# Nanobody mutations against an actinomycete oxidase-domain protein

The target is a pyridoxamine 5'-phosphate oxidase N-terminal domain-containing protein from Actinomycetes.

Target sequence: MAEHIDDATARFLGGVMPVIVGTRRRNGTVKLNPAWYEFRDGHFWLNSWRGAYWLAHVERERQATLLFVDPQDMYRVVHVEAGLVRTATEAAGAHMDRLSHRYRGEPYRARFPQQRVVIELAPRSVRSTLDRPSVRSTLDRPSVRSTLDPR

Starting nanobody sequence: EVQLVESGGGLVQPGGSLRLSCAASRFIFLFYTMYWVRQAPGKGLEWVSEIAALQGDTKYPDSVKGRFTISRDNAKNTLYLQMNSLRPEDTAVYYCAAAFGFNSGGDLSFIEYRGQGTLVTVSS

A model of the two together, with the target as the first chain:
């Protein structure tokens, strides 16, 4: 079952920021891919194309890791393990156009023909640091050097 | 506005080497997949290398594999292309290009930004 995302986290995810998508290659190593997304109806909607390696990884593993870092405060982080609900080519161009408007304020202009694919992911687990102090409040304090061991 | 400025082009003899640079500014370089593309006189645009956002996975078409090496210095916002064993057919204007990191696999469909180009001439 998809995990419920609380209102504060949903509000954060409604902001415009890149998602870092973690996927697994066939050799077991992790690929990290920044992407555009939309959080809507409790799910994450991403867009790729039929030739992208990270799409192939998601289709094989039926899961992906999503990391969101506030561009204005790197210590505000949301981490999601997500399951693949479906991929779709229907209306994928319109979806990409909507993402382009969200991130760039412009319609999407492909330079070459390609088959777009919508990726719908449902959250399986969510972890968050949204209630923690900002990095400036924690990092501006001088460290105490009483722990210089072994001397 | 995003800026991509290429440099390092010039005239070389066949078998020679050149290193191209591309200075990038006004965007978060780390999150962009970077490309070198070229256009030979009278020809269309051809992809010649890709280096992915973040982890820096690289890809090359067979025409340059083993001869060209793409690299990036994320701390300096700079993209490089080392070109070795140059051939007359490598003569082209070389462009630095960028697309936000959800592109991979050498597809040019997502190139959002392209520089002005630097000319490489390989001639006896």
């Amino acid at each position: 079952m998809a995990e419920h995302i609380d209102d504060a986290t949903a509000r954060f995810l409604g902001g415009v920021m890149p998602v870092i998508v973690g996927t697994r290659r066939r050799n077991g190593t992790v690929k990290l891919n920044p992407a555009w997304y939309e959080f809507r109806d409790g799910h994450f909607w991403l867009n790729s194309w039929r030739g992208a390696y990270w799409l192939a990884h998601v289709e094989r593993e039926r899961q992906a890791t999503l990391l969101f870092v506030d561009p204005q405060d790197m210590y505000r982080v949301v981490h999601v393990e997500a399951g693949l609900v479906r991929t779709a080519t229907e209306a994928a161009g319109a979806h990409m156009d909507r993402l382009s408007h969200r991130y760039r304020g412009e319609p999407y202009r492909a330079r070459f023909p390609q088959q777009r694919v919508v990726i719908e992911l449902a959250p399986r687990s969510v972890r968050s640091t949204l209630d923690r102090p900002s990095v400036r409040s924690t990092l501006d304090r001088p460290s105490v050097r009483s722990t210089l061991d072994p001397r | 506005e995003v800026q991509l400025v290429e440099s390092g082009g010039g005239l070389v003899q066949p078998g020679g080497s050149l290193r191209l640079s591309c200075a990038a500014s006004r965007f978060i370089f780390l999150f962009y997949t970077m490309y070198w593309v070229r256009q030979a006189p009278g020809k269309g645009l051809e992809w010649v290398s890709e280096i992915a956002a973040l982890q820096g996975d690289t890809k090359y078409p067979d025409s340059v594999k083993g001869r060209f090496t793409i690299s990036r210095d994320n701390a300096k916002n700079t993209l490089y292309l080392q070109m070795n064993s140059l051939r007359p057919e490598d003569t082209a204007v070389y462009y630095c290009a960028a697309a936000f990191g959800f592109n991979s696999g050498g597809d040019l469909s997502f190139i959002e930004y392209r520089g002005q180009g630097t000319l490489v001439t390989v001639s006896s």

The site on the target includes a nonpolar patch (Pro18, Ile20, Leu32, Pro34), the basic residues Arg25 and Lys31, and aromatic residues such as Trp49, Tyr53 and Tyr108. Numbering is sequential along each chain and follows no antibody scheme. All structures and effects on binding described here are computed predictions, with no laboratory measurement behind them.

## Round 1

In the binder's CDR2, Leu54 rests on target Ile20, Leu32 and Pro34, while Asp57 forms salt bridges with target Arg25 and Lys31. What follows from mutating Leu54 to Lys and Asp57 to Ile?

Prediction: The variant is a poorer predicted binder than the start and has no reliable pose. Charge on a nonpolar patch and the loss of an acid could each be responsible.

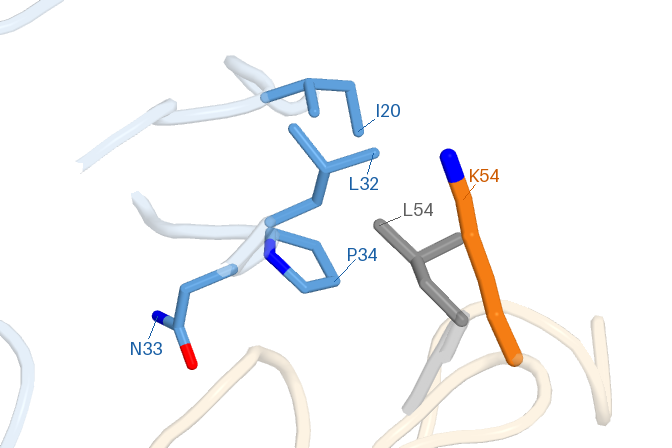
Leu54 to Lys is overlaid on the earlier pose, with the old side chain gray, the new one orange, and target Ile20, Leu32 and Pro34 blue. The close-ups each come from a single predicted structure, whose polar contacts are dashed; the description keeps to bonds found in a majority of the models.

## Round 2

Phe110 in the binder's CDR3 lies against target Trp49, Met96, Tyr108 and Arg116. How does Phe110 to Lys fare?

Prediction: It gives a poorer predicted binder, so the start is kept. The placement is uncertain, but lysine plausibly lacks the ring's broad surface and may be repelled by target Arg116.

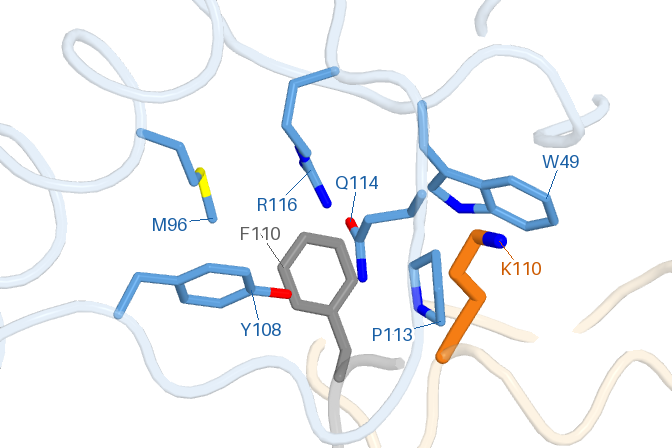
Phe110 to Lys is shown with target Trp49, Met96, Tyr108 and Arg116.

## Round 3

Binder Leu54 covers the nonpolar patch, and Lys59 in CDR2 touches and hydrogen-bonds to target Tyr53. What do Leu54 to Asn and Lys59 to Gln do together?

Prediction: They make a poorer predicted binder than the start, with no dependable contacts to inspect. A polar amide may suit the patch less than leucine does, though the two effects cannot be separated.

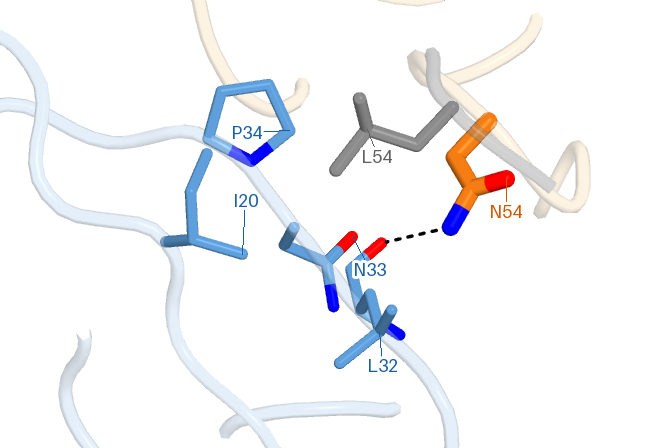
Leu54 to Asn appears beside target Ile20, Leu32 and Pro34.

## Round 4

Phe31 in the binder's CDR1 sits against target Pro18 and Pro34. What is the effect of Phe31 to Lys?

Prediction: A poorer predicted binder results, and the start stays. No pose is secure. Aromatic rings stack well on prolines, an interaction that a flexible, charged chain probably cannot replace.

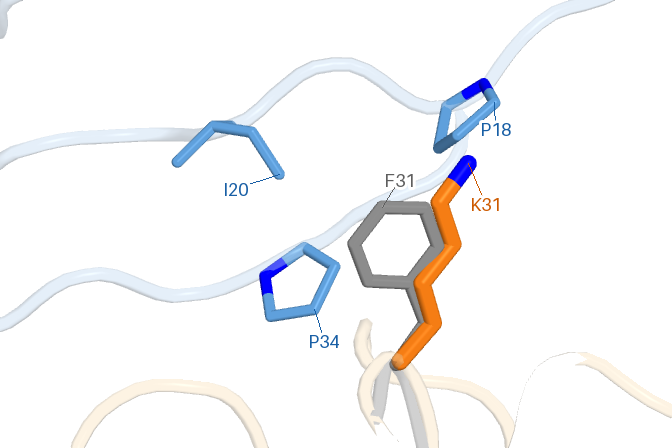
Phe31 to Lys is laid onto the earlier pose near target Pro18, Ile20 and Pro34.

## Round 5

Binder Leu54 meets the nonpolar patch, and Phe102 in CDR3 contacts target Ala35 and Met96. How does the design respond to Leu54 to Asp with Phe102 to Met?

Prediction: Compared with the start, this is a poorer predicted binder, and its position on the target is unresolved. Burying an acid among nonpolar groups is a likely cost, although the methionine may contribute.

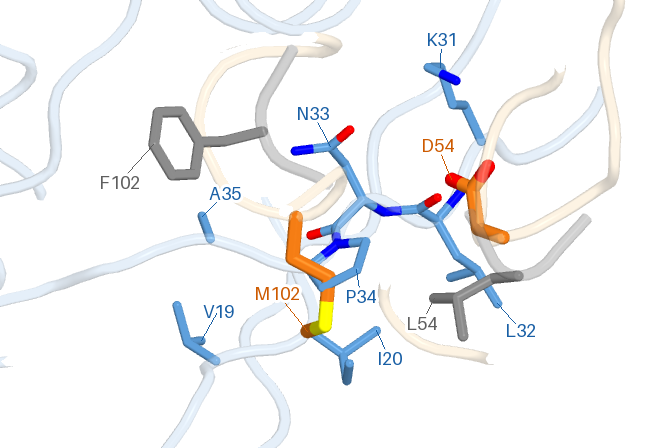
Leu54 to Asp and Phe102 to Met are overlaid on the earlier pose with target Ile20, Leu32, Pro34 and Ala35.

## Round 6

In CDR3, binder Phe100 touches target Pro18, Pro34, Ala35 and Trp36, while Phe110 meets the surface around target Trp49 and Tyr108. What comes of Phe100 to Thr plus Phe110 to Asp?

Prediction: The pair yields a poorer predicted binder than the start, without a trustworthy pose. Exchanging two rings for small polar groups presumably sacrifices nonpolar contact.

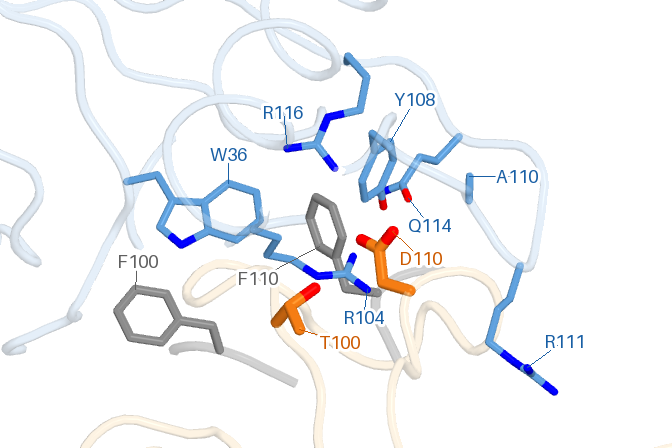
Phe100 to Thr and Phe110 to Asp are placed on the earlier pose with target Trp36, Tyr108 and Arg116.

## Round 7

Gly101 in the binder's CDR3 hydrogen-bonds through its backbone to target Asn33. What does Gly101 to Met do?

Prediction: The nanobody becomes a poorer predicted binder than the start and cannot be placed reliably. The loop may need glycine's flexibility here, or may have no room for a side chain.

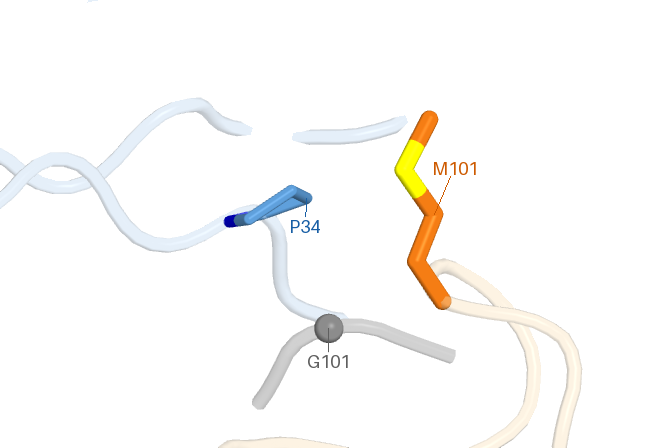
Gly101 to Met is shown next to target Pro34.

## Round 8

Binder Lys59 leans on target Tyr53 and shares a hydrogen bond with it. How does Lys59 to Thr compare with the start?

Prediction: It is a poorer predicted binder and is set aside. Short, branched threonine may fail to reach the tyrosine, though the pose is too uncertain to confirm this.

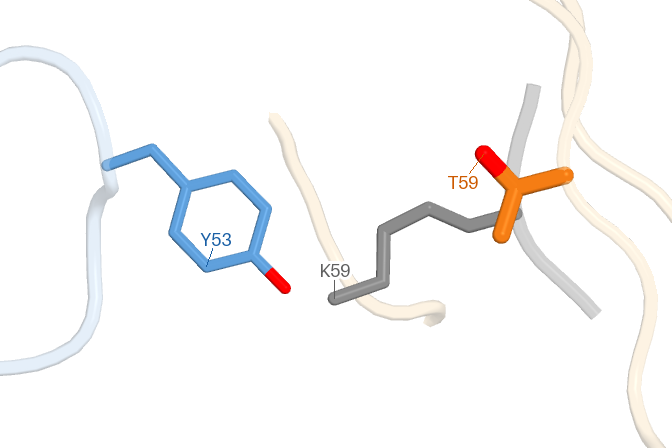
Lys59 to Thr appears with target Tyr53.

## Round 9

Binder Leu54 lies on the nonpolar patch, and Leu108 in CDR3 touches target Phe112. What happens with Leu54 to Arg and Leu108 to Tyr?

Prediction: The result is a poorer predicted binder than the start, with no settled pose. Arginine's charge probably suits the patch badly, and the tyrosine's own effect is unknown.

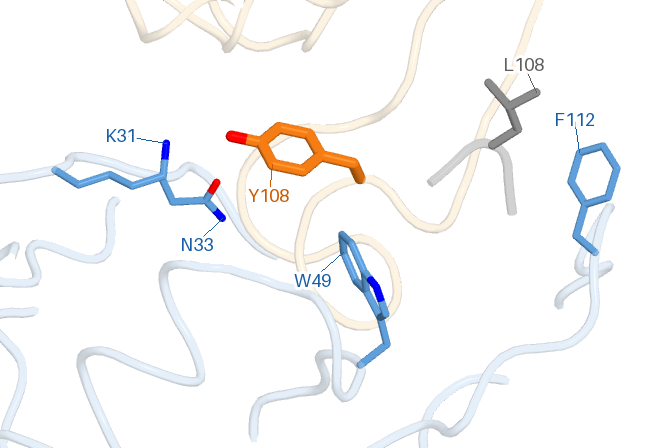
Leu108 to Tyr is superimposed on the earlier pose with target Trp49 and Phe112.

## Round 10

The backbone of binder Gly101 bonds to target Asn33, and Asp107 in CDR3 rests against target Trp49. What do Gly101 to Leu and Asp107 to Leu bring?

Prediction: Together they give a poorer predicted binder than the start, and its contacts are uncertain. Bulk at position 101 may disturb the loop, as suggested for methionine, but losing the acid could also matter.

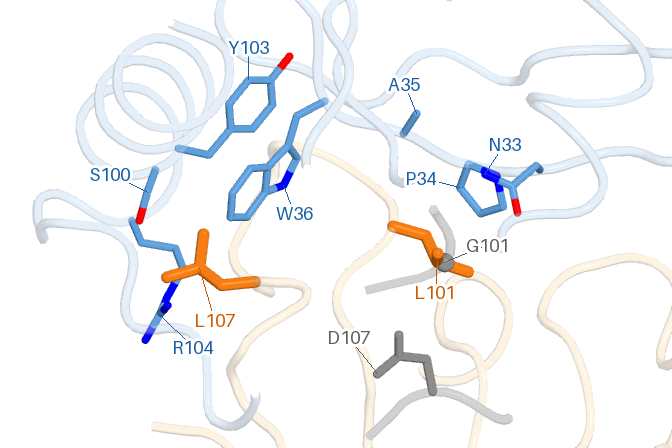
Gly101 to Leu and Asp107 to Leu are overlaid on the earlier pose with target Asn33, Pro34, Trp36 and Arg104.

## Round 11

Binder Asp57 pairs with target Arg25 and Lys31. What is the outcome of Asp57 to Ala?

Prediction: Alanine makes a poorer predicted binder, leaving the start as the best design so far. Although no firm pose emerges, this single mutation suggests that charge pairing here supports the interface.

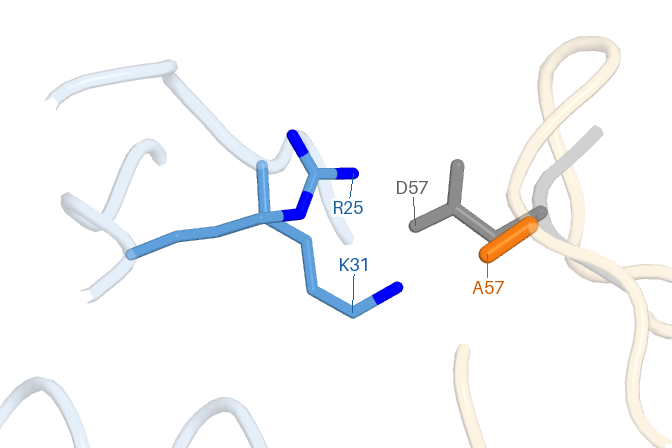
Asp57 to Ala is laid onto the earlier pose beside target Arg25 and Lys31.

## Round 12

Binder Phe100 nestles against target Pro18, Pro34, Ala35 and Trp36. How does Phe100 to Trp perform?

Prediction: This variant is a poorer predicted binder than the start and lacks a convincing pose. The larger double ring may not fit the available space.

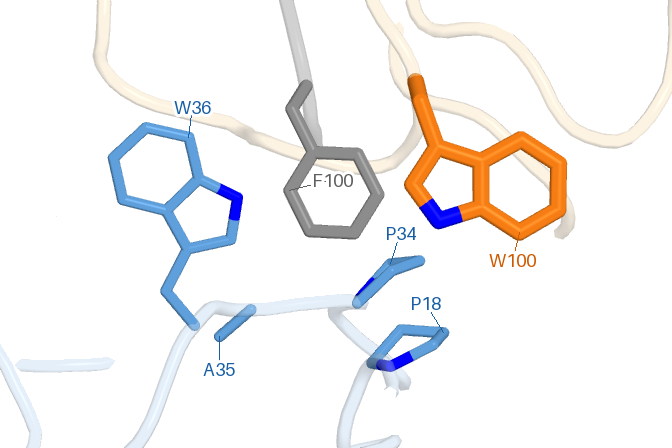
Phe100 to Trp is shown among target Pro18, Pro34, Ala35 and Trp36.

## Round 13

Binder Phe100 contacts target Pro18 and Pro34 through Trp36, while Phe102 touches target Ala35 and Met96. What follows from Phe100 to Leu and Phe102 to Glu?

Prediction: This is a far better predicted binder, and it becomes the best design so far. Leu100 keeps the old contacts except Pro18. Glu102 forms a salt bridge with target Lys31, lies against Ala52, Tyr53 and Trp54, and hydrogen-bonds to the Tyr53 backbone, while its own backbone bonds to target Asn33.

Elsewhere, binder Lys59 and Ser109 lose hydrogen bonds to target Tyr53 and Gln114, respectively, and binder Leu108 leaves target Phe112. The glutamate's polar network probably outweighs these losses, though neither mutation is tested alone.

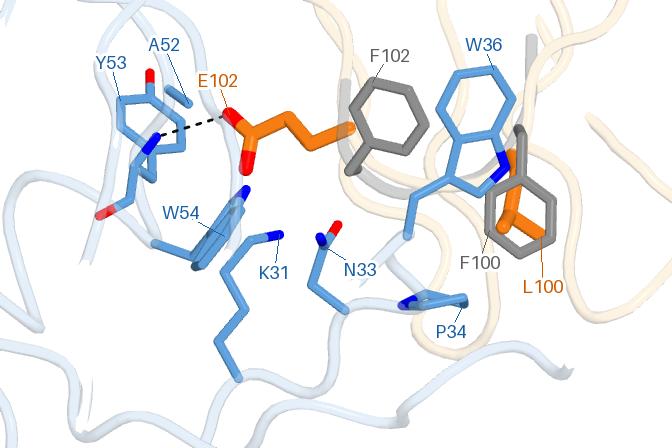
Phe100 to Leu and Phe102 to Glu appear with target Lys31, Asn33, Pro34, Trp36 and Tyr53.

## Round 14

In the new best design so far, Leu100 touches target Pro34, Ala35 and Trp36, and Ser109 in CDR3 touches target Arg111. What do Leu100 to Phe and Ser109 to Glu do?

Prediction: They produce a much better predicted binder, and both are carried forward. Phe100 regains target Pro18, and Glu109 lies against target Arg111 and Phe112. Binder Gln55 gains a hydrogen bond to target Arg25, while Asp57 loses its salt bridge to target Lys31. Binder Glu102 trades packing against target Tyr53 for Asn33 and adds a backbone hydrogen bond to Trp49.

Fuller coverage of the prolines and an acid near an arginine may both help, in unknown shares.

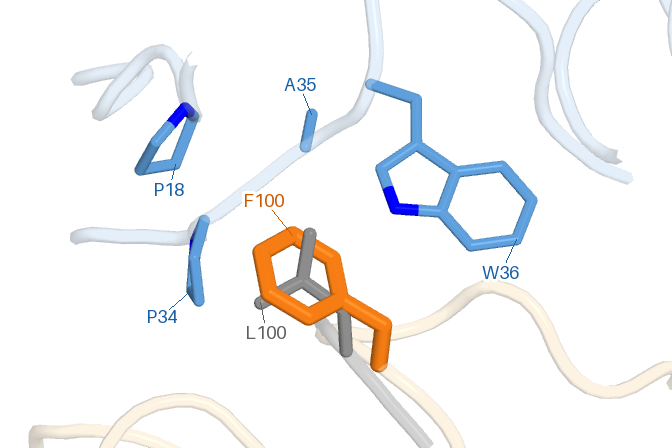
Leu100 to Phe is shown against target Pro18, Pro34, Ala35 and Trp36.

## Round 15

Binder Asp107 now only grazes target Phe112 and Gln115. What is the effect of Asp107 to Glu?

Prediction: The variant is a better predicted binder and takes over as the best design so far. Glu107 and binder Leu108 both gain contact with target Trp49. Binder Glu102 rests on target Tyr53 again and shifts a backbone hydrogen bond from Trp49 to Ser48, while binder Gln55 loses its bond to target Arg25. Because the charge is unchanged, the extra methylene's reach is the likely benefit.

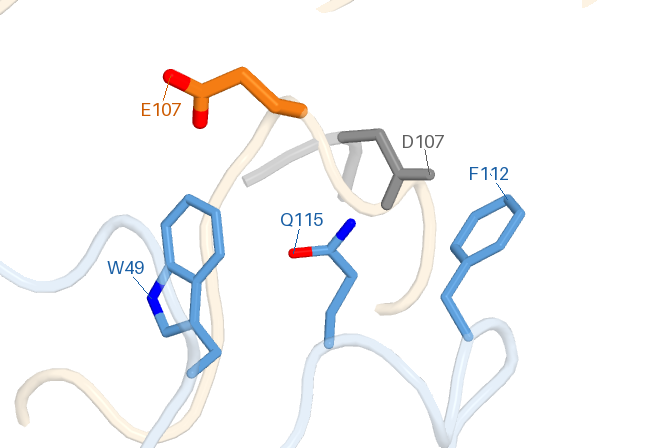
Asp107 to Glu appears with target Trp49, Phe112 and Gln115.

## Round 16

Binder Lys59 now rests on target Tyr53, and Phe110 on target Tyr108. How do Lys59 to Phe and Phe110 to Gln fare?

Prediction: The variant is about as good a predicted binder as the best design so far, and neither mutation is kept. Phe59 still meets Tyr53, while Gln110 contacts target Trp49. Binder Glu112 gains a salt bridge to target Arg104 and a backbone hydrogen bond to target Arg109. Binder Phe100, Asn103 and Ser104 lose contacts with target Pro18, Trp36 and Trp49, respectively. The gains and losses may cancel.

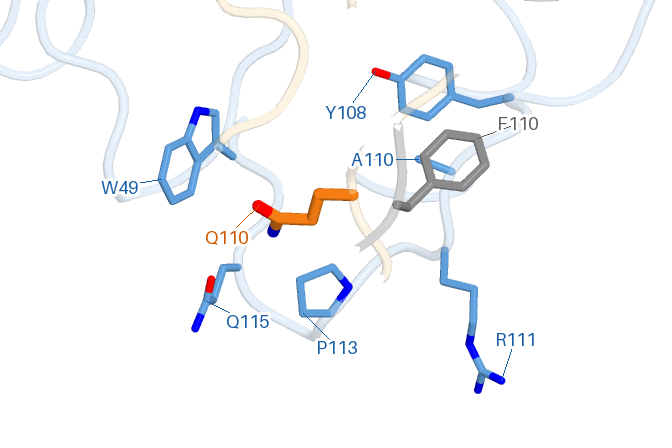
Phe110 to Gln is shown with target Trp49, Tyr108 and Arg111.

## Round 17

Binder Leu54 covers target Ile20, Leu32 and Pro34. Asn103 in CDR3 touches target Trp36 and Met96, and its backbone bonds to target Arg116. What results from Leu54 to Phe with Asn103 to Ala?

Prediction: This is a far poorer predicted binder than the best design so far, and both mutations are dropped. Phe54 keeps leucine's contacts and adds target Asn33, while Ala103 makes only a backbone hydrogen bond to target Trp49. Binder Phe110 gains target Gln114, but Glu102 loses its contact with target Ala52 and its hydrogen bonds to Ser48 and Tyr53. Either the bulkier ring or the missing asparagine may displace CDR3.

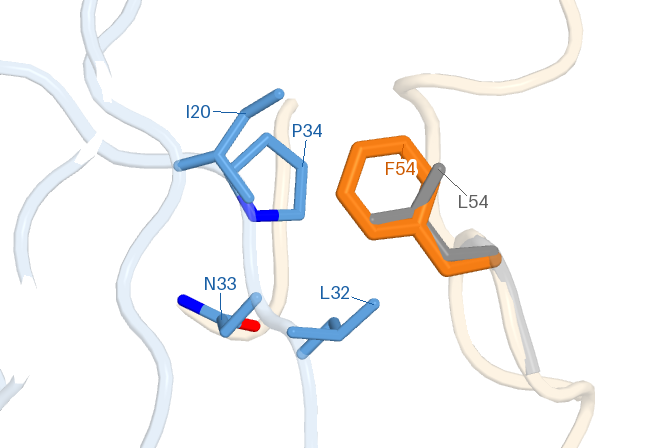
Leu54 to Phe appears beside target Ile20, Leu32, Asn33 and Pro34.

## What this target wants from a binder

The best design overall comes from round 15. It differs from the start by Phe102 to Glu, Asp107 to Glu and Ser109 to Glu, and is a far better predicted binder with a confidently modelled interface.

Final sequence: EVQLVESGGGLVQPGGSLRLSCAASRFIFLFYTMYWVRQAPGKGLEWVSEIAALQGDTKYPDSVKGRFTISRDNAKNTLYLQMNSLRPEDTAVYYCAAAFGENSGGELEFIEYRGQGTLVTVSS

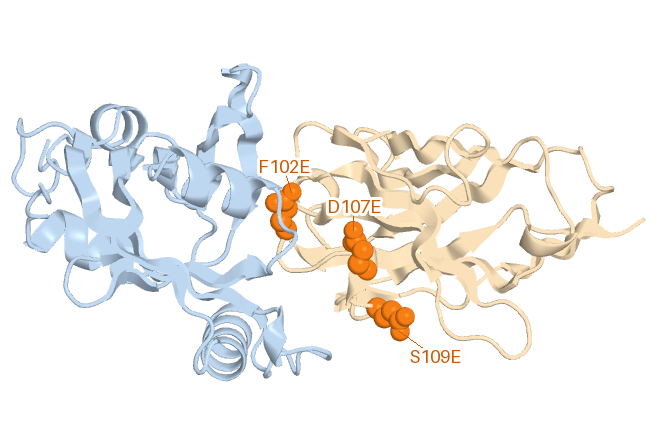
The final complex shows the target in pale blue, the binder in pale orange, and the side chains that differ from the start as orange spheres.

The predictions favor nonpolar side chains of matching size on the patch around target Pro34: Phe31, Leu54 and Phe100 in the binder. Every replacement of Leu54 fares worse, though always alongside another mutation.

They also favor acids facing the target's basic residues. In the final model, binder Asp57, Glu102 and Glu109 pair with target Arg25, Lys31 and Arg111, respectively, and Glu102 also bonds to the backbone of target Tyr53 and Trp54. At binder position 107, beside target Trp49, glutamate is preferred to aspartate, the only gain traced to a single mutation.

In the binder, the predictions argue against lysine at 31 or 110, tryptophan at 100, bulk at Gly101 and removal of the acid at 57. Position 59 seems to need a side chain long enough to meet target Tyr53. These warnings come from the starting design, and tolerance may shift as CDR3 takes up different contacts.